# Changes to a nanobody modelled against a carrier domain-containing protein

The target, a carrier domain-containing protein: MNISQEVLRVVDEVLSLNGRSATFTRDTPLLGAIPELDSMAVVTLITTLEEQFGLVVDDDDIDGSTFATVGSLTDFVSSKLAT

The starting nanobody (VHH), numbered sequentially along the chain: QVQLVESGGGLVQPGGSLRLSCAASGFTSSFLFMAWFRQAPGKEREGVSWLPTGDDIATYVDSVKDRFTISRHNANNTVYLQMNMLKPEDTAIYYCAAIKIVRPNGPLQPEYYWGQGTQVTVSS

The predicted pose of the binder on its target:
């Protein structure tokens, strides 16, 4: 399983980027840089990640640093899968 | 235990200016946004401006662009809304909000923490 590729696919789908995620790197900013990533989009993104990866995200996991970049989001998903 | 206290509302003539303040205590990084909302009489509460936590790039609804400016003073965790060129349609109760994502009963949802609101009236 390529975690970073799957995370980027989910981000692309939720934000309707139409394949623009192909240009993203780990340092690509998310929260605060993409106006479509509002509070409901964050909900949809987390819910979709839970479904795709079979994980559960707790309230304490949800933090501004988690959604800062593609890299931070990918690392978060990897961390949840390792437990 | 976040507490939000708005101030700075009042009566102003069309074309005038007001500066609203929102003092936050108990604010943590688990809050993704600080925001200003407003509710005009007989209307639903609507978003005005948003400031993501840890970033200085703000978003505005089109109706207030170039007239309103949101800013943050980090030393006392205070967010301001500078309102210029006020119009009668800006008359509303203005609310400060802090927003986080929670799952109290299973599904994830946004949770809004509101101040008490401050009245802004634009009238001659």
């Amino acid at each position: 399983m390529n975690i970073s590729q799957e995370v980027l696919r989910v981000v692309d789908e939720v934000l309707s980027l139409n394949g623009r995620s192909a240009t993203f790197t780990r340092d690509t900013p998310l929260l605060g840089a993409i106006p479509e990533l509002d509070s409901m989009a964050v909900v949809t993104l987390i819910t979709t990640l839970e479904e795709q990866f079979g994980l559960v995200v707790d309230d304490d996991d949800i933090d501004g640093s988690t959604f800062a970049t593609v890299g931070s989001l990918t690392d978060f998903v990897s961390s949840k899968l390792a437990t | 235990q976040v507490q939000l206290v708005e101030s700075g509302g009042g009566l102003v003539q069309p074309g005038g200016s007001l500066r609203l303040s929102c003092a936050a205590s108990g604010f943590t990084s688990s809050f993704l946004f600080m925001a200003w909302f407003r509710q005009a009489p007989g209307k639903e509460r609507e978003g005005v401006s948003w400031l993501p936590t840890g970033d200085d790039i703000a978003t505005y609804v089109d109706s207030v662009k170039d007239r309103f400016t949101i800013s943050r003073h980090n030393a006392n965790n205070t967010v301001y809304l500078q309102m210029n060129m006020l119009k009668p349609e800006d008359t509303a109760i203005y609310y400060c909000a802090a927003i986080k994502i929670v799952r109290p009963n299973g599904p994830l949802q946004p949770e809004y923490y509101w101040g008490q609101g401050t009245q802004v009236t634009v009238s001659s």

All structures and effects on binding described here were computed, and none was measured.

1. In the F33L and R103I variant, the predicted interaction with the target was greatly weakened. In the starting binder, F33 of CDR1 lay against target L31, D38 and S39, while R103 of CDR3 formed a salt bridge with target E50 and a backbone hydrogen bond to target D59. The variant could not be placed reliably. Losing an aromatic ring, a charge pair or both may have been responsible, and the starting sequence remained the working design.

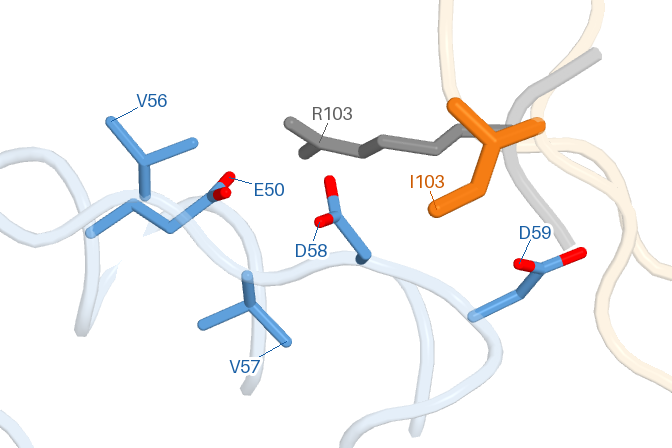
R103I near target E50, V57 and D59, with the old side chain in gray, the new one in orange and the target's residues in blue. Here and below, any dashes link polar atoms that lie close in one sampled model; the text counts only contacts that most of the models share.

2. When introduced into the working design, L32Y and L108I were predicted to impair binding. Binder L32 (CDR1) had rested on target V42 and D63, and binder L108 (CDR3) on target I46. The new binding position was uncertain. Tyrosine adds bulk and isoleucine branches closer to the backbone, so either could have spoiled a fit. Neither was kept.

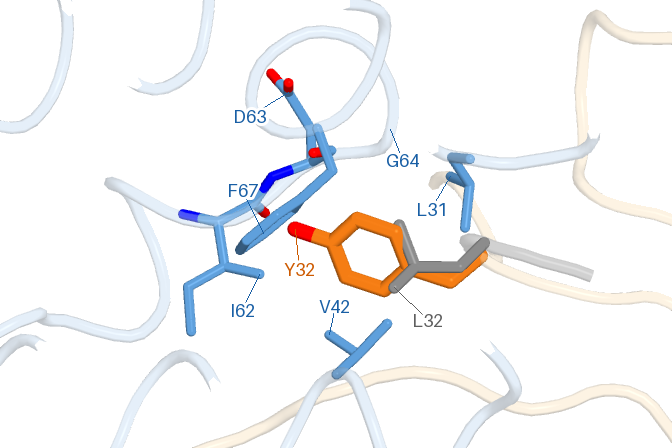
L32Y beside target L31, V42, I62 and D63.

3. Relative to the working design, S30I with R103G probably bound worse in the model. Binder S30 (CDR1) had only grazed target I62 and D63, and no dependable complex emerged for the variant. Glycine cannot pair with target E50 and also loosens a loop, which may explain the setback, although S30I could have contributed. Both were dropped.

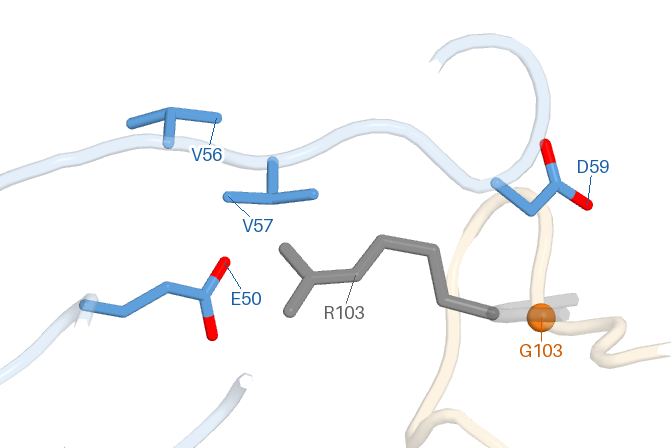
R103G near target E50, V56, V57 and D59.

4. In the I99N and V102Y variant, the computed interaction was weakened. These CDR3 residues had made only slight contact, I99 with target S39 and V102 with target D59. The variant's placement was unclear, and such light contacts did not explain the loss. The working design stayed as it was.

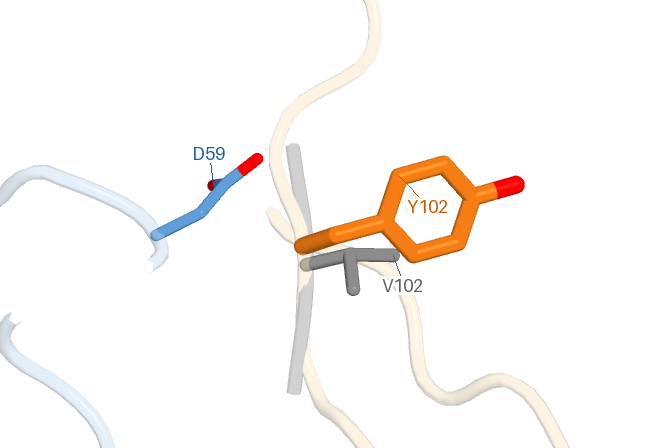
V102Y next to target D59.

5. Introducing D55N and L108F improved predicted binding. In CDR2, D55 had merely brushed target L31, whereas N55 hydrogen-bonded to its backbone. Binder L108 had packed against target I46 alone, but F108 reached V43, I46, E50, V57 and I62. The ring plausibly covered this mostly nonpolar patch better, and removing a negative charge may have suited the acidic target. Although binder F33 lost target S39 and binder P52 lost target G32, both changes entered the working design.

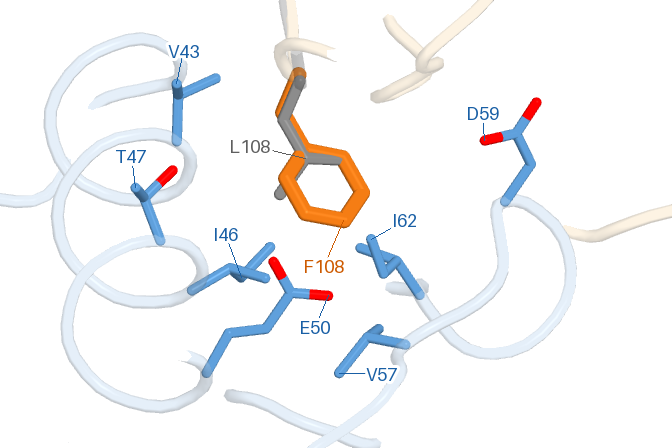
L108F among target V43, I46, E50, V57 and I62.

6. Compared with that working design, F31Y with N55G was expected to bind far better. Binder F31 (CDR1) had shared a backbone hydrogen bond with target G64, but Y31 made no lasting contact. G55 gave up the bond to target L31 and only grazed target G32, and binder I57 lost target P29 and G32. These losses did not explain the gain. It may instead have come from the loops resettling, since the backbone of binder S30 now bonded to target D63, binder L32 reached target I62, and binder F33 packed on target D38. Both changes were carried forward.

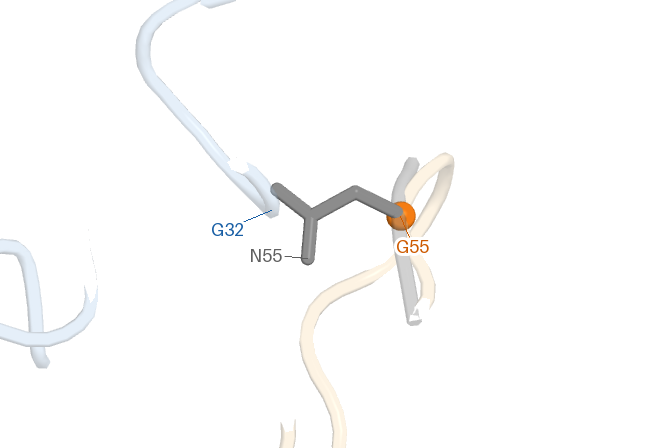
N55G near target G32, with the old binder laid onto the new pose.

7. In the I101V and F108M variant, the modelled interaction was weakened. Binder I101 (CDR3) had packed against target S39, V42, V43 and I62, and the shorter valine missed S39. M108 held target V43, I46 and I62 but lost E50 and V57. Binder P110 gained target S39, while binder L32 lost target I62. Both replacements were still hydrophobic, suggesting that size and shape also mattered. Neither was adopted.

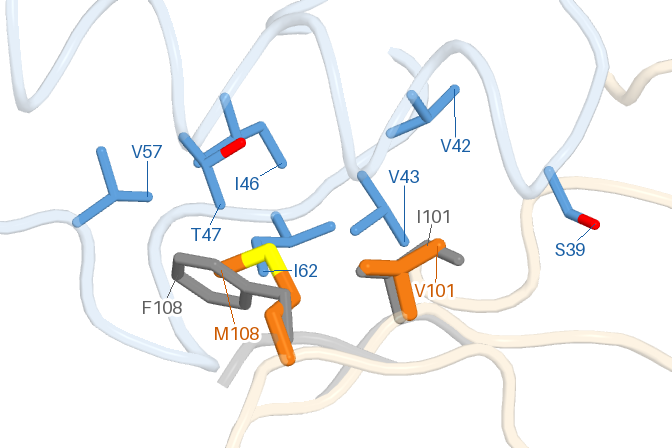
F108M and I101V against target V42, V43, I46 and I62.

8. Together, R103L and F108L were predicted to impair binding severely. L103 retained the backbone bond to target D59 and packed against it, but lost arginine's salt bridge with target E50 and hydrogen bond to the target V57 backbone. L108 reached only target V43 and I46. The pair probably stripped both polar and nonpolar support from CDR3, and was discarded.

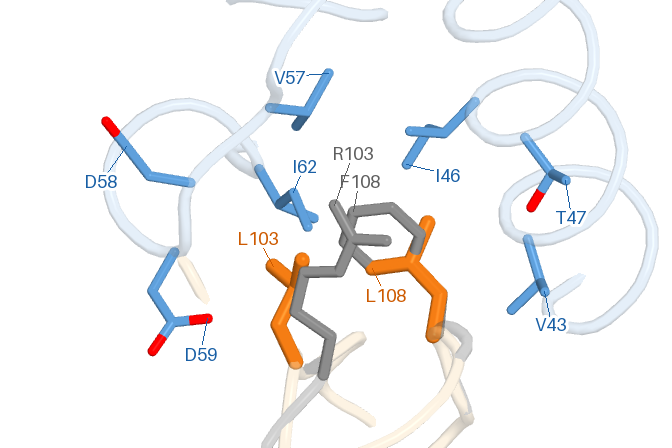
F108L and R103L near target V43, I46, V57 and D59.

9. Relative to the working design, P52A with T53V probably bound better, according to the computation. In CDR2, P52 had packed against target L31 and G32, and A52 retained only L31. V53, like the threonine before it, grazed target L31, and it also brushed G64. Binder I57 regained target G32. Removing proline's constraint or threonine's hydroxyl may have let the loop settle, though these small contact shifts gave no clear explanation. Both changes joined the working design.

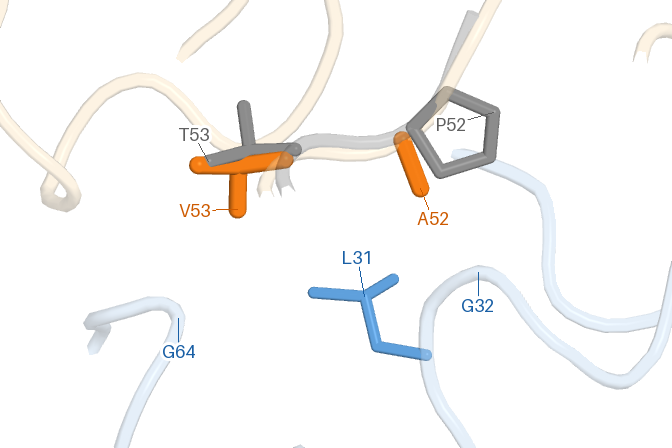
P52A and T53V beside target L31, G32 and G64.

10. In the L32D and A52S variant, the predicted interaction was much weaker. Binder L32 had been nestled among target L31, V42, I62 and D63, and binder A52 lay against target L31. No trustworthy arrangement was found for the variant. Aspartate would bring a negative charge among nonpolar groups and close to target D63, and serine would add polarity beside a leucine. Either could have been costly, and both were set aside.

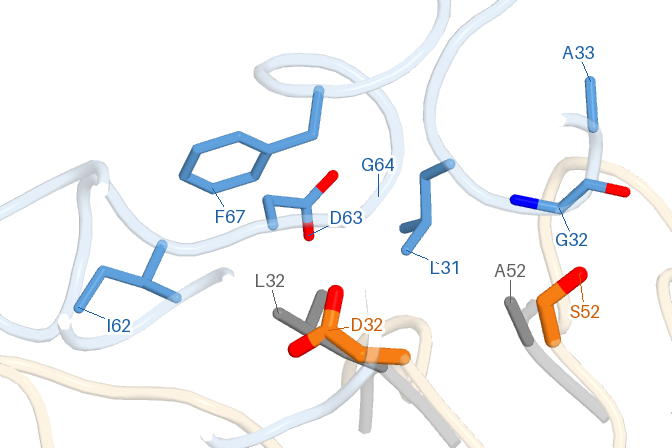
L32D and A52S near target L31, G32, I62 and D63, with the variant laid onto the earlier design's pose.

11. When introduced together, I99Y and I101L impaired computed binding. Y99 did more than isoleucine had, hydrogen-bonding to the target S39 backbone and packing on S39 and V42. However, L101 held only target V42 and V43, losing S39 and I62. Despite some new contacts elsewhere, binder S30 lost its bond to target D63, L32 lost target I62, and F108 lost target V43. These losses apparently outweighed the gains, so the working design was unchanged.

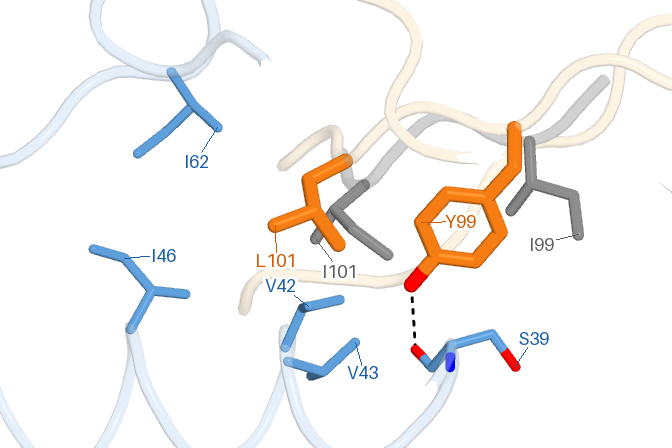
I101L and I99Y against target S39, V42, V43 and I62.

12. Against the working design, I101F with F108G was expected to bind far worse. F101 lay on target V43, I46 and I62, having left S39 and V42, while G108 scarcely touched target V43. CDR1 also lost contacts with target D38, I62 and D63. A ring at binder position 101 seemingly could not make up for the one removed at 108, and neither change was retained.

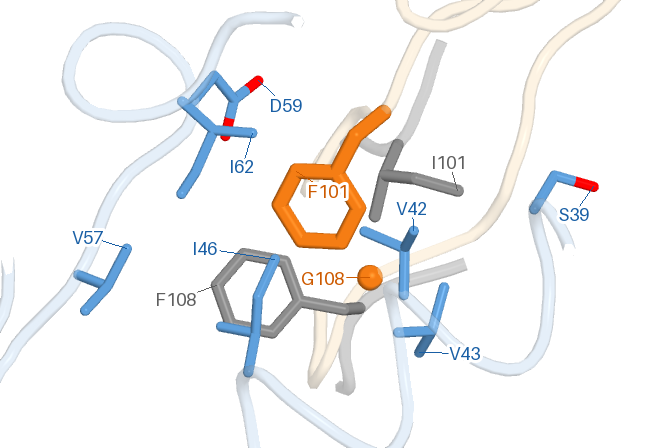
I101F and F108G near target V42, V43, I46 and I62.

13. In the S30N and F108L variant, the modelled interaction was weakened. N30 hydrogen-bonded to the target I62 backbone, replacing the backbone bond from S30 to target D63. Leucine at binder position 108 again covered only target V43 and I46. The loss was milder than in variant 8, hinting that R103L had added to the damage there, though the backgrounds differed. The pair was dropped.

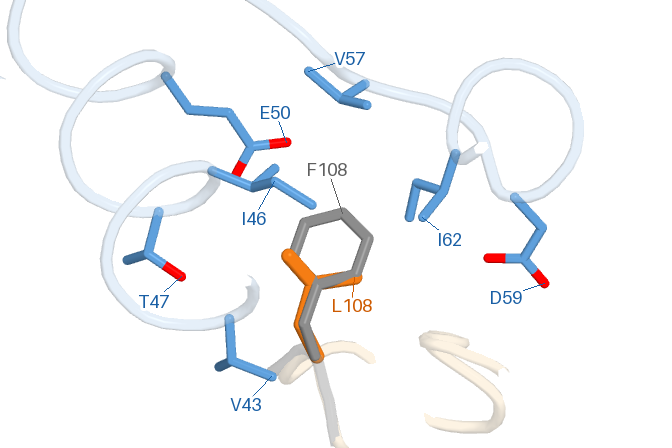
F108L facing target V43, I46, E50, V57 and I62.

14. Introducing D56Y and T59F into CDR2 impaired predicted binding. Y56 only skimmed target G32, as aspartate had. F59 packed on target I34 and P35, where threonine had just brushed P35, but binder I57 lost target G32. The contacts gave no clear reason for the decline, and neither change was kept.

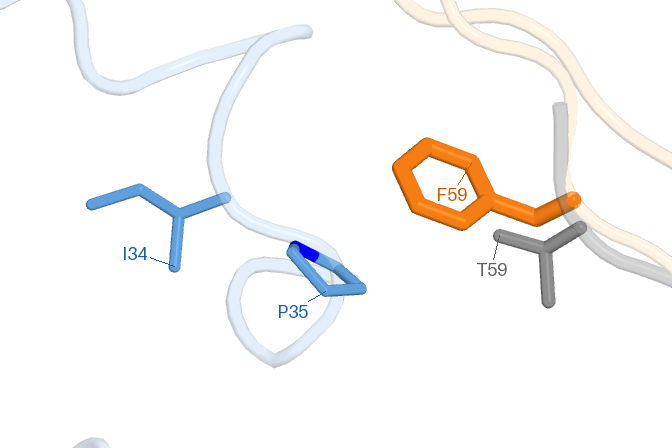
T59F beside target I34 and P35.

15. Relative to the working design, I101T with V102K probably bound far worse in the model. Isoleucine's close packing gave way to light contacts between T101 and target V42, V43, I46 and I62. K102, like valine, only grazed target D59 and formed no salt bridge. Binder F108 gained target D58 and D59 but lost E50, and CDR1 lost contacts with target I62 and D63. A smaller, polar residue on this hydrophobic patch was a plausible cause. Both changes were discarded.

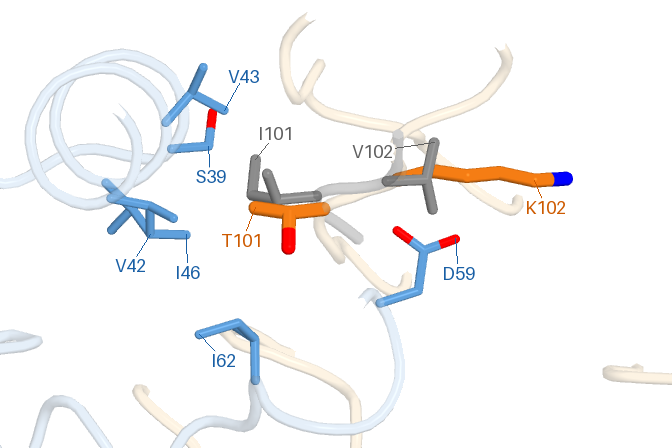
I101T and V102K near target V42, V43, D59 and I62.

16. In the I99P and P110S variant, the computed interaction was greatly weakened. P99 packed on target S39, which isoleucine had only brushed. S110 hydrogen-bonded to S39 but gave up proline's packing on target M40. Binder S29 and S30 lost their hydrogen bonds to target D63 and G64. Removing one proline and adding another may have reshaped CDR3 and shifted the whole binder. The working design was retained.

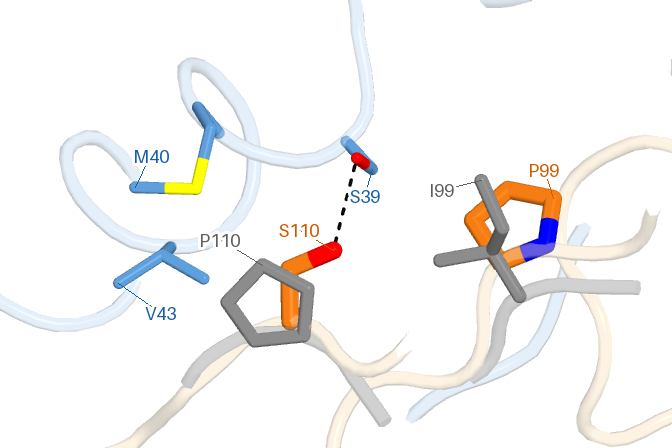
P110S and I99P beside target S39, M40 and V43.

17. When introduced into the working design, L32Y and V102A were predicted to impair binding sharply. Binder L32 had contacted target L31, V42, I62 and D63, whereas binder V102 barely met target D59. As in variant 2, the complex could not be modelled with confidence. This repetition suggested that tyrosine fitted the leucine's site poorly, although it was never tried alone. Neither change was carried forward.

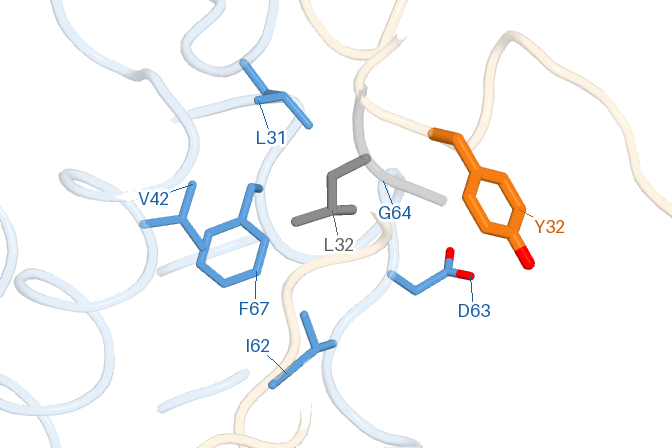
L32Y among target L31, V42, I62 and D63, with the variant laid onto the earlier design's pose.

18. Compared with the working design, F33L with P110R was expected to bind far worse. Binder F33 had spanned target L31, D38, S39 and V42, but leucine reached only L31. R110 kept target M40 and added packing and a hydrogen bond with S39. Binder G54 gained a backbone bond with target G64, yet CDR1 lost its bonds to target D63 and its packing on I62. As in variant 1, losing the ring was a likely contributor, and the pair was set aside.

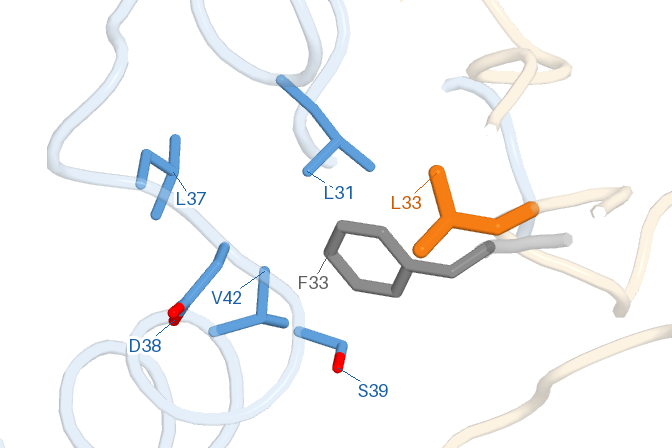
F33L against target L31, D38, S39 and V42.

The best design overall was variant 9, which carried F31Y, P52A, T53V, D55G and L108F relative to the start. It was predicted to bind far better than the starting nanobody, with a confidently modelled interface.

Its sequence: QVQLVESGGGLVQPGGSLRLSCAASGFTSSYLFMAWFRQAPGKEREGVSWLAVGGDIATYVDSVKDRFTISRHNANNTVYLQMNMLKPEDTAIYYCAAIKIVRPNGPFQPEYYWGQGTQVTVSS

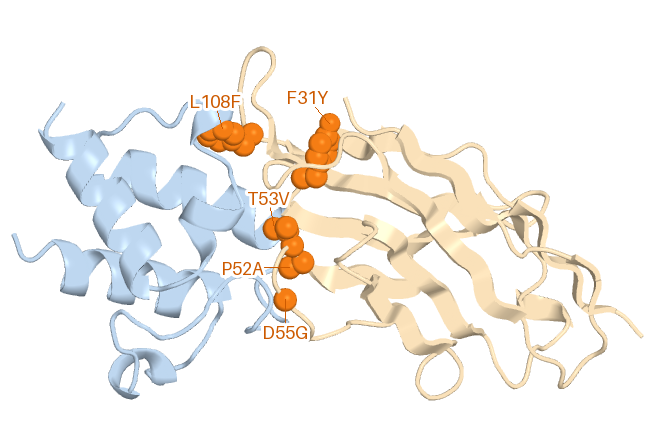
The final complex, with the target in pale blue, the binder in pale orange and the side chains that differ from the start as orange spheres.

Because changes always came in pairs, the preferences at single positions remain inferences. The predictions favored closely fitted hydrophobic side chains over target L31, V42, V43, I46, V57 and I62. In CDR1, these were leucine at 32 and phenylalanine at 33. In CDR3, they were isoleucine at 101 and phenylalanine at 108, with proline at 110 against target M40.

Around that core, the predictions favored arginine at binder position 103 to pair with target E50, and the serines at 29 and 30, which hydrogen-bonded to the target's D63–G64 stretch. In CDR2, they favored the combination of A52, V53 and G55, with I57 lying on target G32, A33 and P35.

They disfavored variants with aspartate or tyrosine at binder position 32, smaller side chains at 33 or 108, any tested replacement of I101, or loss of R103. New contacts at 59, 99 or 110 brought no predicted benefit in the variants tried, all of which lost contacts elsewhere.